The target was a DUF6916 domain-containing protein from Acidovorax.

Target sequence: MSTTFEPVSAVVGSRFVAHTQHGPVELVLTEATERERGHLPEQFRTPFSLLFHGPDQPRLSQDTYTLDHSELGRVQWMLVPVMPDTRTPNVARYEALFG

Starting antibody Fv, numbered sequentially along each chain: VH: EVQLVQSGAEVKKPGSSVKVSCKASGGTSDFLGSNWVRQAPGQGLEWMGGIVPVLRTANYAQKFQGRVTITADESTSTAYMELSSLRSEDTAVYFCARPLGDRILPFDIWGQGTMVTVSS VL: QSVLTQPPSASGTPGLRVTISCSGSSSDIGRLIVNWYQHLPGTAPKLLIHSNNKRPSGVPDRFSGSKSGTSASLAISGLQSEDEADYYCAAADYSLFAHVFGGGTKLTVL

Backbone model:
Amino acid sequence: MSTTFEPVSAVVGSRFVAHTQHGPVELVLTEATERERGHLPEQFRTPFSLLFHGPDQPRLSQDTYTLDHSELGRVQWMLVPVMPDTRTPNVARYEALFG
Amino acid sequence: EVQLVQSGAEVKKPGSSVKVSCKASGGTSDFLGSNWVRQAPGQGLEWMGGIVPVLRTANYAQKFQGRVTITADESTSTAYMELSSLRSEDTAVYFCARPLGDRILPFDIWGQGTMVTVSS
Amino acid sequence: QSVLTQPPSASGTPGLRVTISCSGSSSDIGRLIVNWYQHLPGTAPKLLIHSNNKRPSGVPDRFSGSKSGTSASLAISGLQSEDEADYYCAAADYSLFAHVFGGGTKLTVL
């Protein structure tokens, strides 16, 4: 059940399906990035973030979504909408943080 | 097993356009990652652009922006690449390519290539 | 636009190991995902390495990829005459949905 970096980083560039009240929405995992540990004790996992791209419509609100993936199976992650990249303004972007 | 079959060779005049088709068969019908790559004689591989399935829009390499249009028809499982304002340096073999499975890049599956000759 | 630099040629001896390098013109390689293709003239290219260091099904384990800092490498161990081909690194930018090829390396097996 606990999410770790390596299995998710191995599937960067792949599709996930988010289940919403209004039907499935396809997302692509576009980045997986470990963050600085700083002074975290050895027993704690290095924090990491995931970035997803999705269609301009529908736009997802901040919530915890059930996501299906062909290799990771079913997961439940909180997605936070973030600002679009100015180079791709019609791409919705979402972040998932793991601390 | 998914196969990509491209339209036949073309001979074109400078200033004209060419439209190459790429039909997918033998697998799932979604046209994930319909991409186009060319190779001019004596040159390397060059990515021209592709359709991003999640966005349903095309992205193009800057060199080709304004001259290339990549489209797809989901009902026929066929992607198209149209290159306009042809010049002699556009003489090349043009490949369609796509990823296997859920990835949007890179390219596991390739068409056989279409030779386009632009003669002045 | 990213530029990937490869040596234009490389050579190796049958049974030995050869490496082919790939470097970016900036720190692009550091943040991008690197793939490798083998291309025999007259055929379609073949994906050898995806996701920096993963082999697709059917690619022999004597092919390996690595990425460190701003550079990437393809290594071929147990070199065979049929490995004589053109090899391309390519960088995948999943945020921009772009895929940029290096200039290619012609490998000769002596």
């Amino acid at each position: 059940m606990s999410t770790t970096f390596e299995p998710v980083s191995a599937v960067v560039g792949s599709r996930f399906v988010a289940h919403t009240q209004h039907g499935p929405v396809e997302l692509v995992l576009t980045e997986a990035t470990e963050r600085e540990r700083g002074h975290l004790p050895e027993q704690f996992r290095t924090p990491f973030s995931l970035l997803f791209h999705g269609p301009d419509q529908p736009r997802l609100s901040q919530d915890t979504y059930t996501l299906d993936h062909s290799e990771l199976g079913r997961v439940q992650w909180m997605l936070v909408p973030v600002m679009p990249d100015t180079r791709t303004p019609n791409v919705a972007r979402y972040e998932a943080l793991f601390g | 097993e998914v196969q990509l079959v491209q339209s036949g060779a073309e001979v074109k005049k400078p200033g004209s356009s060419v439209k190459v088709s790429c039909k997918a068969s033998g697998g799932t019908s979604d046209f994930l990652g319909s991409n186009w790559v060319r190779q001019a004689p004596g040159q390397g591989l060059e990515w021209m652009g592709g359709i991003v399935p999640v966005l349903r829009t095309a992205n193009y390499a800057q060199k080709f922006q304004g001259r290339v249009t990549i489209t797809a028809d989901e009902s026929t499982s066929t992607a198209y690449m149209e290159l306009s304002s042809l010049r002699s340096e556009d003489t090349a073999v043009y490949f369609c390519a796509r990823p296997l499975g859920d990835r949007i890049l890179p390219f596991d599956i390739w068409g056989q290539g279409t030779m386009v000759t632009v003669s002045s | 636009q990213s530029v990937l630099t490869q040596p234009p040629s490389a050579s190796g001896t049958p049974g030995l190991r050869v490496t082919i390098s790939c470097s970016g013109s900036s720190s692009d390689i550091g943040r991008l995902i690197v793939n490798w293709y083998q291309h025999l003239p007259g055929t379609a290219p073949k994906l050898l390495i995806h996701s920096n260091n993963k082999r697709p099904s059917g690619v022999p384990d004597r092919f390996s990829g690595s990425k460190s800092g701003t550079s990437a490498s393809l290594a071929i161990s147990g070199l065979q005459s049929e490995d004589e081909a053109d090899y391309y690194c390519a960088a995948a930018d999943y945020s921009l949905f772009a895929h940029v090829f290096g200039g290619g390396t012609k490998l000769t097996v002596l």

All structures and effects of mutations described here came from computational prediction rather than measurement.

## Mutant 1: light Y94R, S95G and L96M

Three neighbors in CDR-L3 changed together. Light Y94 had rested against target G13 and T30, light S95 had hydrogen-bonded to target E31, and light L96 had leaned on target R87. In the presence of these mutations, predicted binding appeared diminished, and the starting sequence remained the parent.

The mutant had no reliable pose from which to read contacts. Losing an aromatic ring and a hydroxyl while loosening the loop with glycine may have been too disruptive, but no single mutation could be blamed.

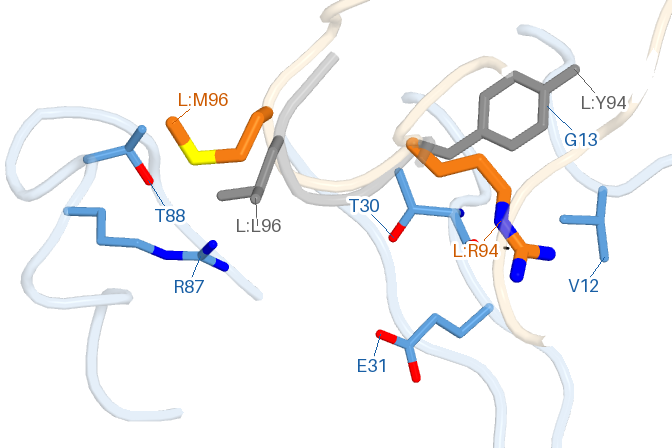
Light Y94R and L96M near target G13, T30, E31 and R87, with old side chains in gray, new ones in orange and target residues in blue. The close-ups each come from a single predicted structure, whose polar contacts are dashed; only those that persist from model to model count as bonds in the text.

## Mutant 2: heavy D102H

Heavy D102, in CDR-H3, had formed a backbone-to-backbone hydrogen bond with target R15 and another hydrogen bond with target S70. With D102H, the antibody was expected to bind worse, and the mutation was dropped.

Its placement on the target was too uncertain to interpret. A small, acidic side chain plausibly suited the space beside the positive arginine better than a bulkier, mostly neutral ring.

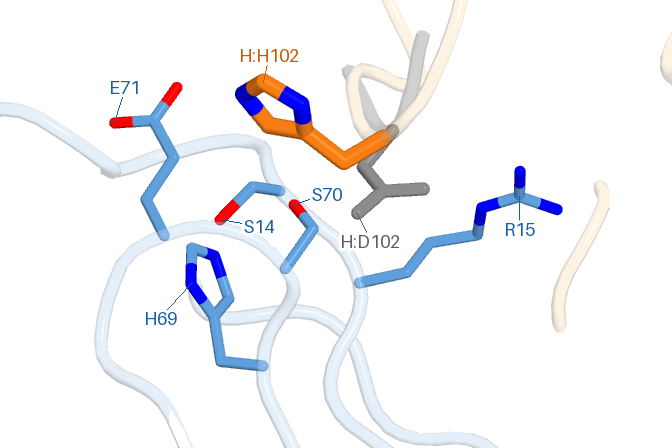
Heavy D102H with target S14, R15, H69, S70 and E71.

## Mutant 3: heavy T57I

Heavy T57, in CDR-H2, had made no consistent contact with the target. Computationally, the T57I mutant bound more favorably than the parent sequence and replaced it.

The isoleucine reached target V91. Elsewhere, heavy L55 gained contact with target V28, and heavy R103 with target G13 and S14. Isoleucine keeps threonine's branched shape but is longer and entirely nonpolar, which probably suited the valine.

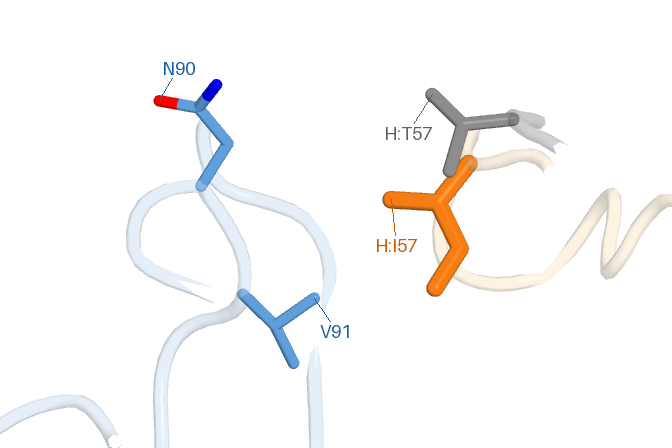
Heavy T57I beside target N90 and V91.

## Mutant 4: heavy R103F

Heavy R103, in CDR-H3, had hydrogen-bonded to the backbone of target A10 and V12 and lain against target G13 and S14. The predicted verdict on R103F was a greatly improved binder, which became the parent sequence.

The phenylalanine spread across target V11, V12, G13 and S14. These small, largely nonpolar residues likely offered a good bed for a flat ring, and covering them apparently outweighed the loss of the arginine's hydrogen bonds.

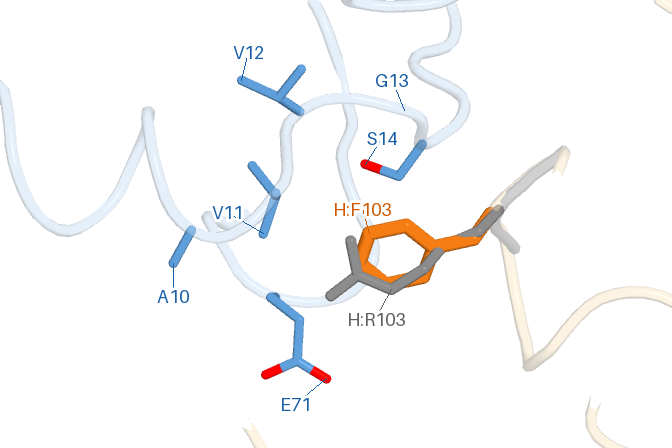
Heavy R103F with target A10 through S14 and E71.

## Mutant 5: heavy L100D

Heavy L100, also in CDR-H3, had lacked a stable target contact. With L100D present, modelled binding appeared weaker, so the leucine stayed.

The aspartate did not engage the target either. Heavy I104 gained contact with target R15 and light K54 bonded to the backbone of target A10, while light Y94 lost target V12. These shifts did not clearly explain the decline; perhaps the leucine supported the loop in a way a charged residue could not.

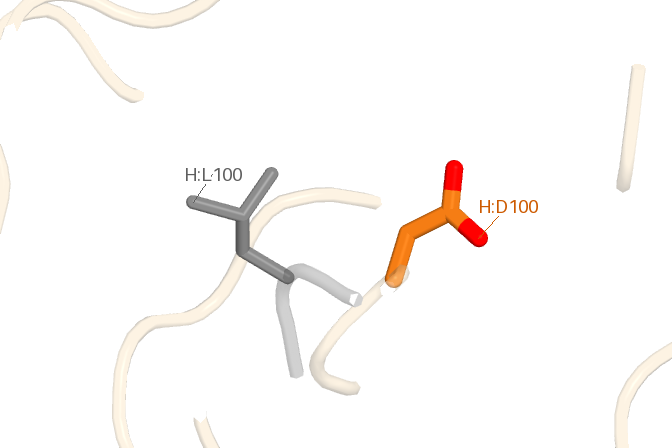
Heavy L100D, with the old binder overlaid on the new pose and no target residue close enough to draw.

## Mutant 6: light F97Q

Light F97, in CDR-L3, had sat against target H53. Once F97Q was made, the antibody was predicted to bind less well, and the parent sequence was kept.

The glutamine hydrogen-bonded to target H53, but three CDR-H2 contacts disappeared: heavy L55 with target H53, heavy R56 with the backbone of target Q57, and heavy I57 with target V91. The ring may have steadied this shared patch, a role one polar bond could not fill.

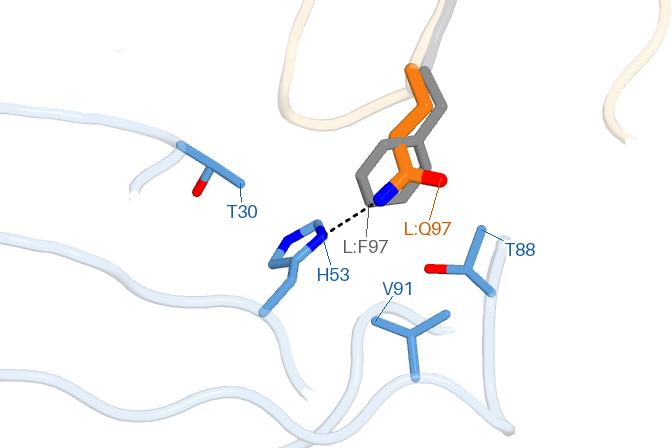
Light F97Q among target T30, H53, T88 and V91.

## Mutant 7: heavy L32W

Heavy L32, in CDR-H1, had only grazed target R15. Computationally, the L32W mutant bound comparably to the parent sequence and was not carried forward.

The tryptophan lay against target R15 and V28. Heavy L55 gained target E26 but lost H53 and G54, and heavy R56 lost its bond to the backbone of target Q57. The larger ring seemed to trade one set of contacts for another.

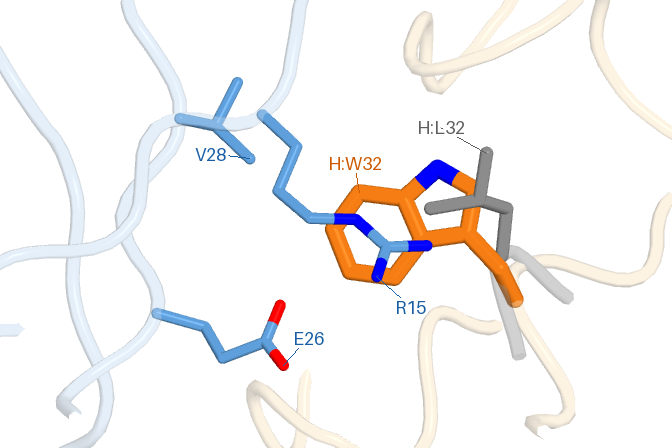
Heavy L32W with target R15, E26 and V28.

## Mutant 8: heavy A58T, heavy P106V and light K54R

Heavy A58 in CDR-H2 and heavy P106 in CDR-H3 had made no lasting target contacts, and light K54 in CDR-L2 had just brushed target A10. The computed verdict was an improved binder, and all three mutations entered the parent sequence.

Light R54 hydrogen-bonded to the backbone of target A10 and formed a salt bridge with target E71, while neither new heavy residue engaged the target. Heavy V54 gained target L27, and heavy F103 lost target V12 and G13. Arginine's broad charged tip can serve two partners at once, offering a plausible explanation, but the mutations were never tested separately.

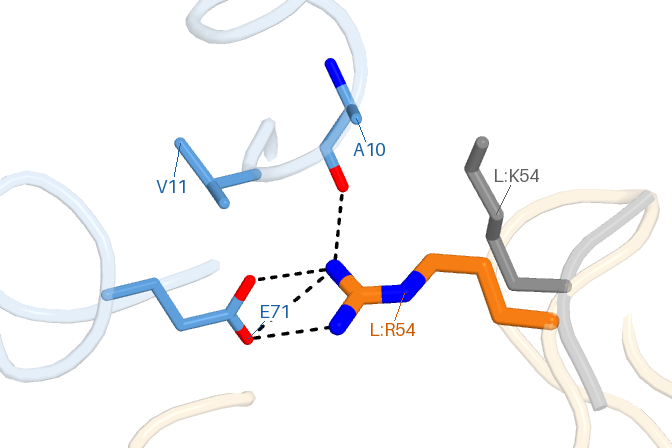
Light K54R with target A10, V11 and E71.

## Mutant 9: heavy I104L

Heavy I104, in CDR-H3, had shared a backbone hydrogen bond with target G13 and touched target V28. In the presence of I104L, predicted binding appeared essentially unaffected, and isoleucine was retained.

Leucine preserved both interactions, probably because it is similarly sized and nonpolar. Additional contacts, including a salt bridge from heavy D30 to target R15, brought no evident benefit.

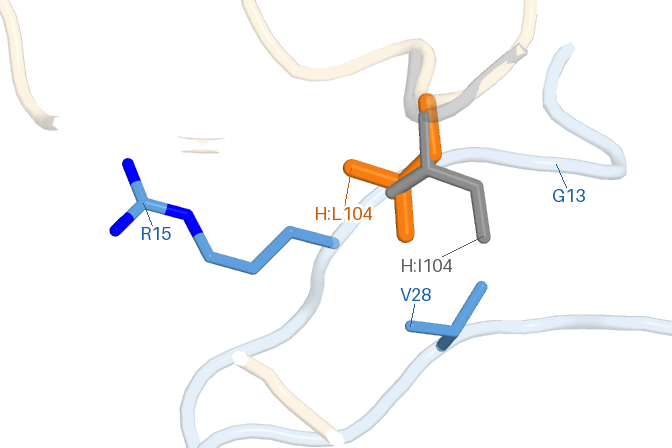
Heavy I104L with target G13, R15 and V28.

## Mutant 10: heavy F103L

In the parent sequence, heavy F103 had covered target V11 and S14. With F103L, the antibody was expected to bind worse, so phenylalanine remained.

The leucine touched target G13 and S14 but not V11, and light R54 lost its bond to the backbone of target A10. Since both arginine and leucine fared worse than phenylalanine, the site seemed to favor a broad aromatic face over nonpolar character alone.

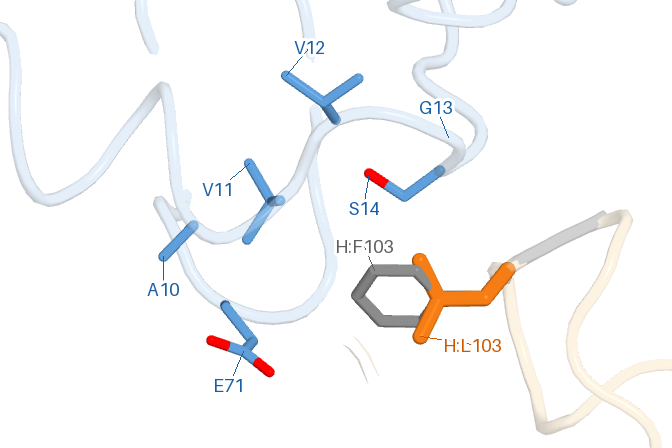
Heavy F103L with target A10 through S14 and E71.

## Mutant 11: heavy I104V

This mutation shortened heavy I104, the partner of target G13 and V28. Computationally, the I104V mutant bound about as well as the parent sequence, which was left unchanged.

Valine kept both interactions, while heavy V54 gained target R15 and heavy L55 lost target V28. The tolerance for three aliphatic residues suggested that the backbone bond, which all could make, mattered more than exact side-chain shape.

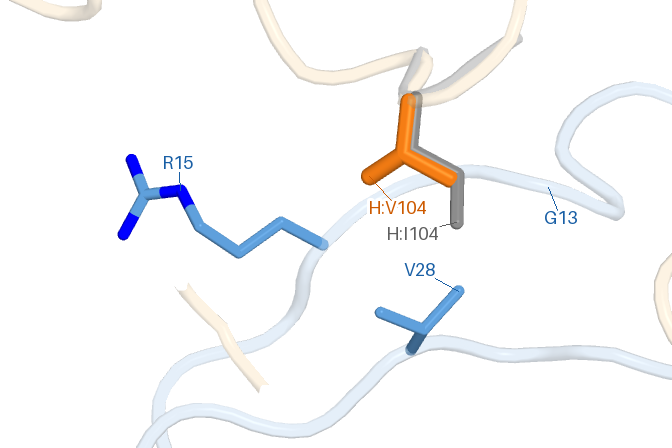
Heavy I104V with target G13, R15 and V28.

## Mutant 12: light L96E

Light L96 had rested on target R87. The prediction for L96E was an equivalent binder, and the mutation was not adopted.

The glutamate formed a salt bridge with target R87. Charged groups give up favorable interactions with water when they pair, which may be why the bridge offered no advantage over leucine's contact.

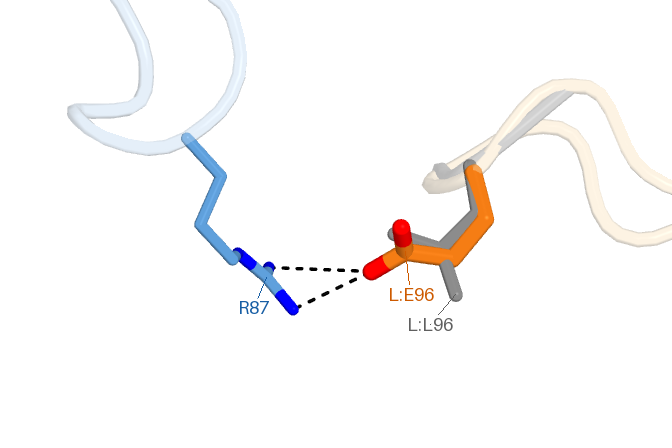
Light L96E beside target R87.

## Mutant 13: light L96I

Light L96, the neighbor of target R87, was next exchanged for its isomer. With L96I present, modelled binding appeared unchanged, and leucine stayed.

The isoleucine also leaned on target R87, and light F97 gained target T88. Apparently either an aliphatic or an acidic partner suited this arginine, which has both a hydrocarbon stem and a charged tip.

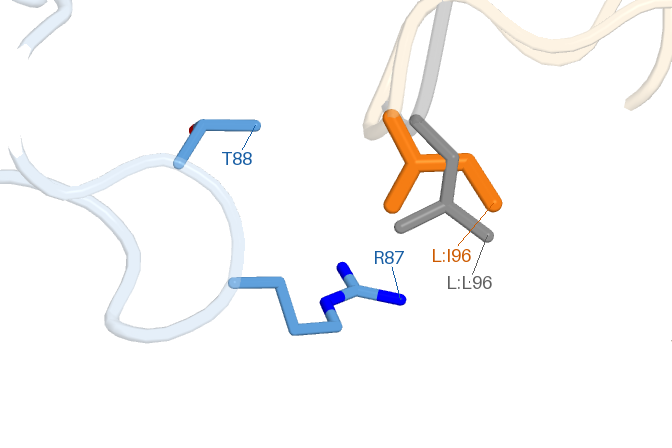
Light L96I with target R87 and T88.

## Mutant 14: heavy F31E

Heavy F31, in CDR-H1, had formed no persistent target contact. After F31E, the antibody was predicted to bind about equally well, and the parent sequence stood.

The glutamate likewise found no partner, although heavy V54 gained target R15. The position probably lay too far from the target for its charge to matter.

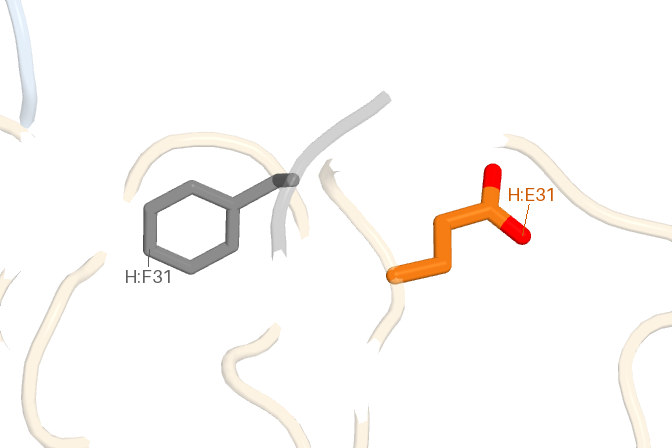
Heavy F31E, with the old binder overlaid on the new pose and no target residue near enough to show.

## Mutant 15: heavy F31L

The same noncontacting heavy F31 was changed to leucine. Computationally, the F31L mutant bound on a par with the parent sequence and was set aside.

Leucine made no steady contact either. Similar results for aromatic, acidic and aliphatic residues suggested that this side chain contributed little to the interface.

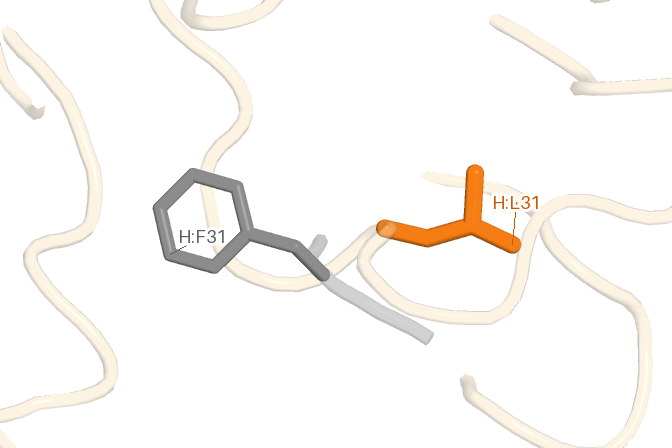
Heavy F31L, with the old binder superimposed on the new pose and no target residue within drawing range.

## What the predictions favored

The best design was mutant 8, carrying heavy T57I, A58T, R103F and P106V with light K54R. It had a confidently modelled interface and was predicted to bind far better than the starting antibody.

Final sequence: VH: EVQLVQSGAEVKKPGSSVKVSCKASGGTSDFLGSNWVRQAPGQGLEWMGGIVPVLRITNYAQKFQGRVTITADESTSTAYMELSSLRSEDTAVYFCARPLGDFILVFDIWGQGTMVTVSS VL: QSVLTQPPSASGTPGLRVTISCSGSSSDIGRLIVNWYQHLPGTAPKLLIHSNNRRPSGVPDRFSGSKSGTSASLAISGLQSEDEADYYCAAADYSLFAHVFGGGTKLTVL

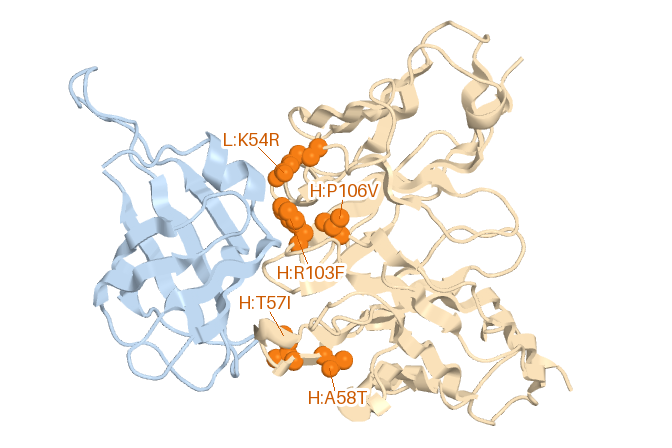
The final complex, with the target in pale blue, the antibody in pale orange and side chains that differ from the start as orange spheres.

The predictions favored a CDR-H3 that followed target V11 through R15, with aspartate at heavy 102 beside target R15 and S70, an aromatic ring at heavy 103, and an aliphatic residue at heavy 104 making a backbone bond to target G13. They also favored nonpolar coverage of target V28, H53 and V91, supplied by heavy V54, L55 and I57 together with light F97. Arginine at light 54 matched target A10 and E71, although its individual contribution remained unresolved.

Heavy 31 and light 96 tolerated every single substitution tried, and extra bulk at heavy 32 gained nothing. The changes to avoid, by these predictions, were histidine at heavy 102, aspartate at heavy 100, replacing the phenylalanine at heavy 103 or light 97, and the combined rewrite of light 94 to 96. A new hydrogen bond or salt bridge was not enough by itself to improve predicted binding.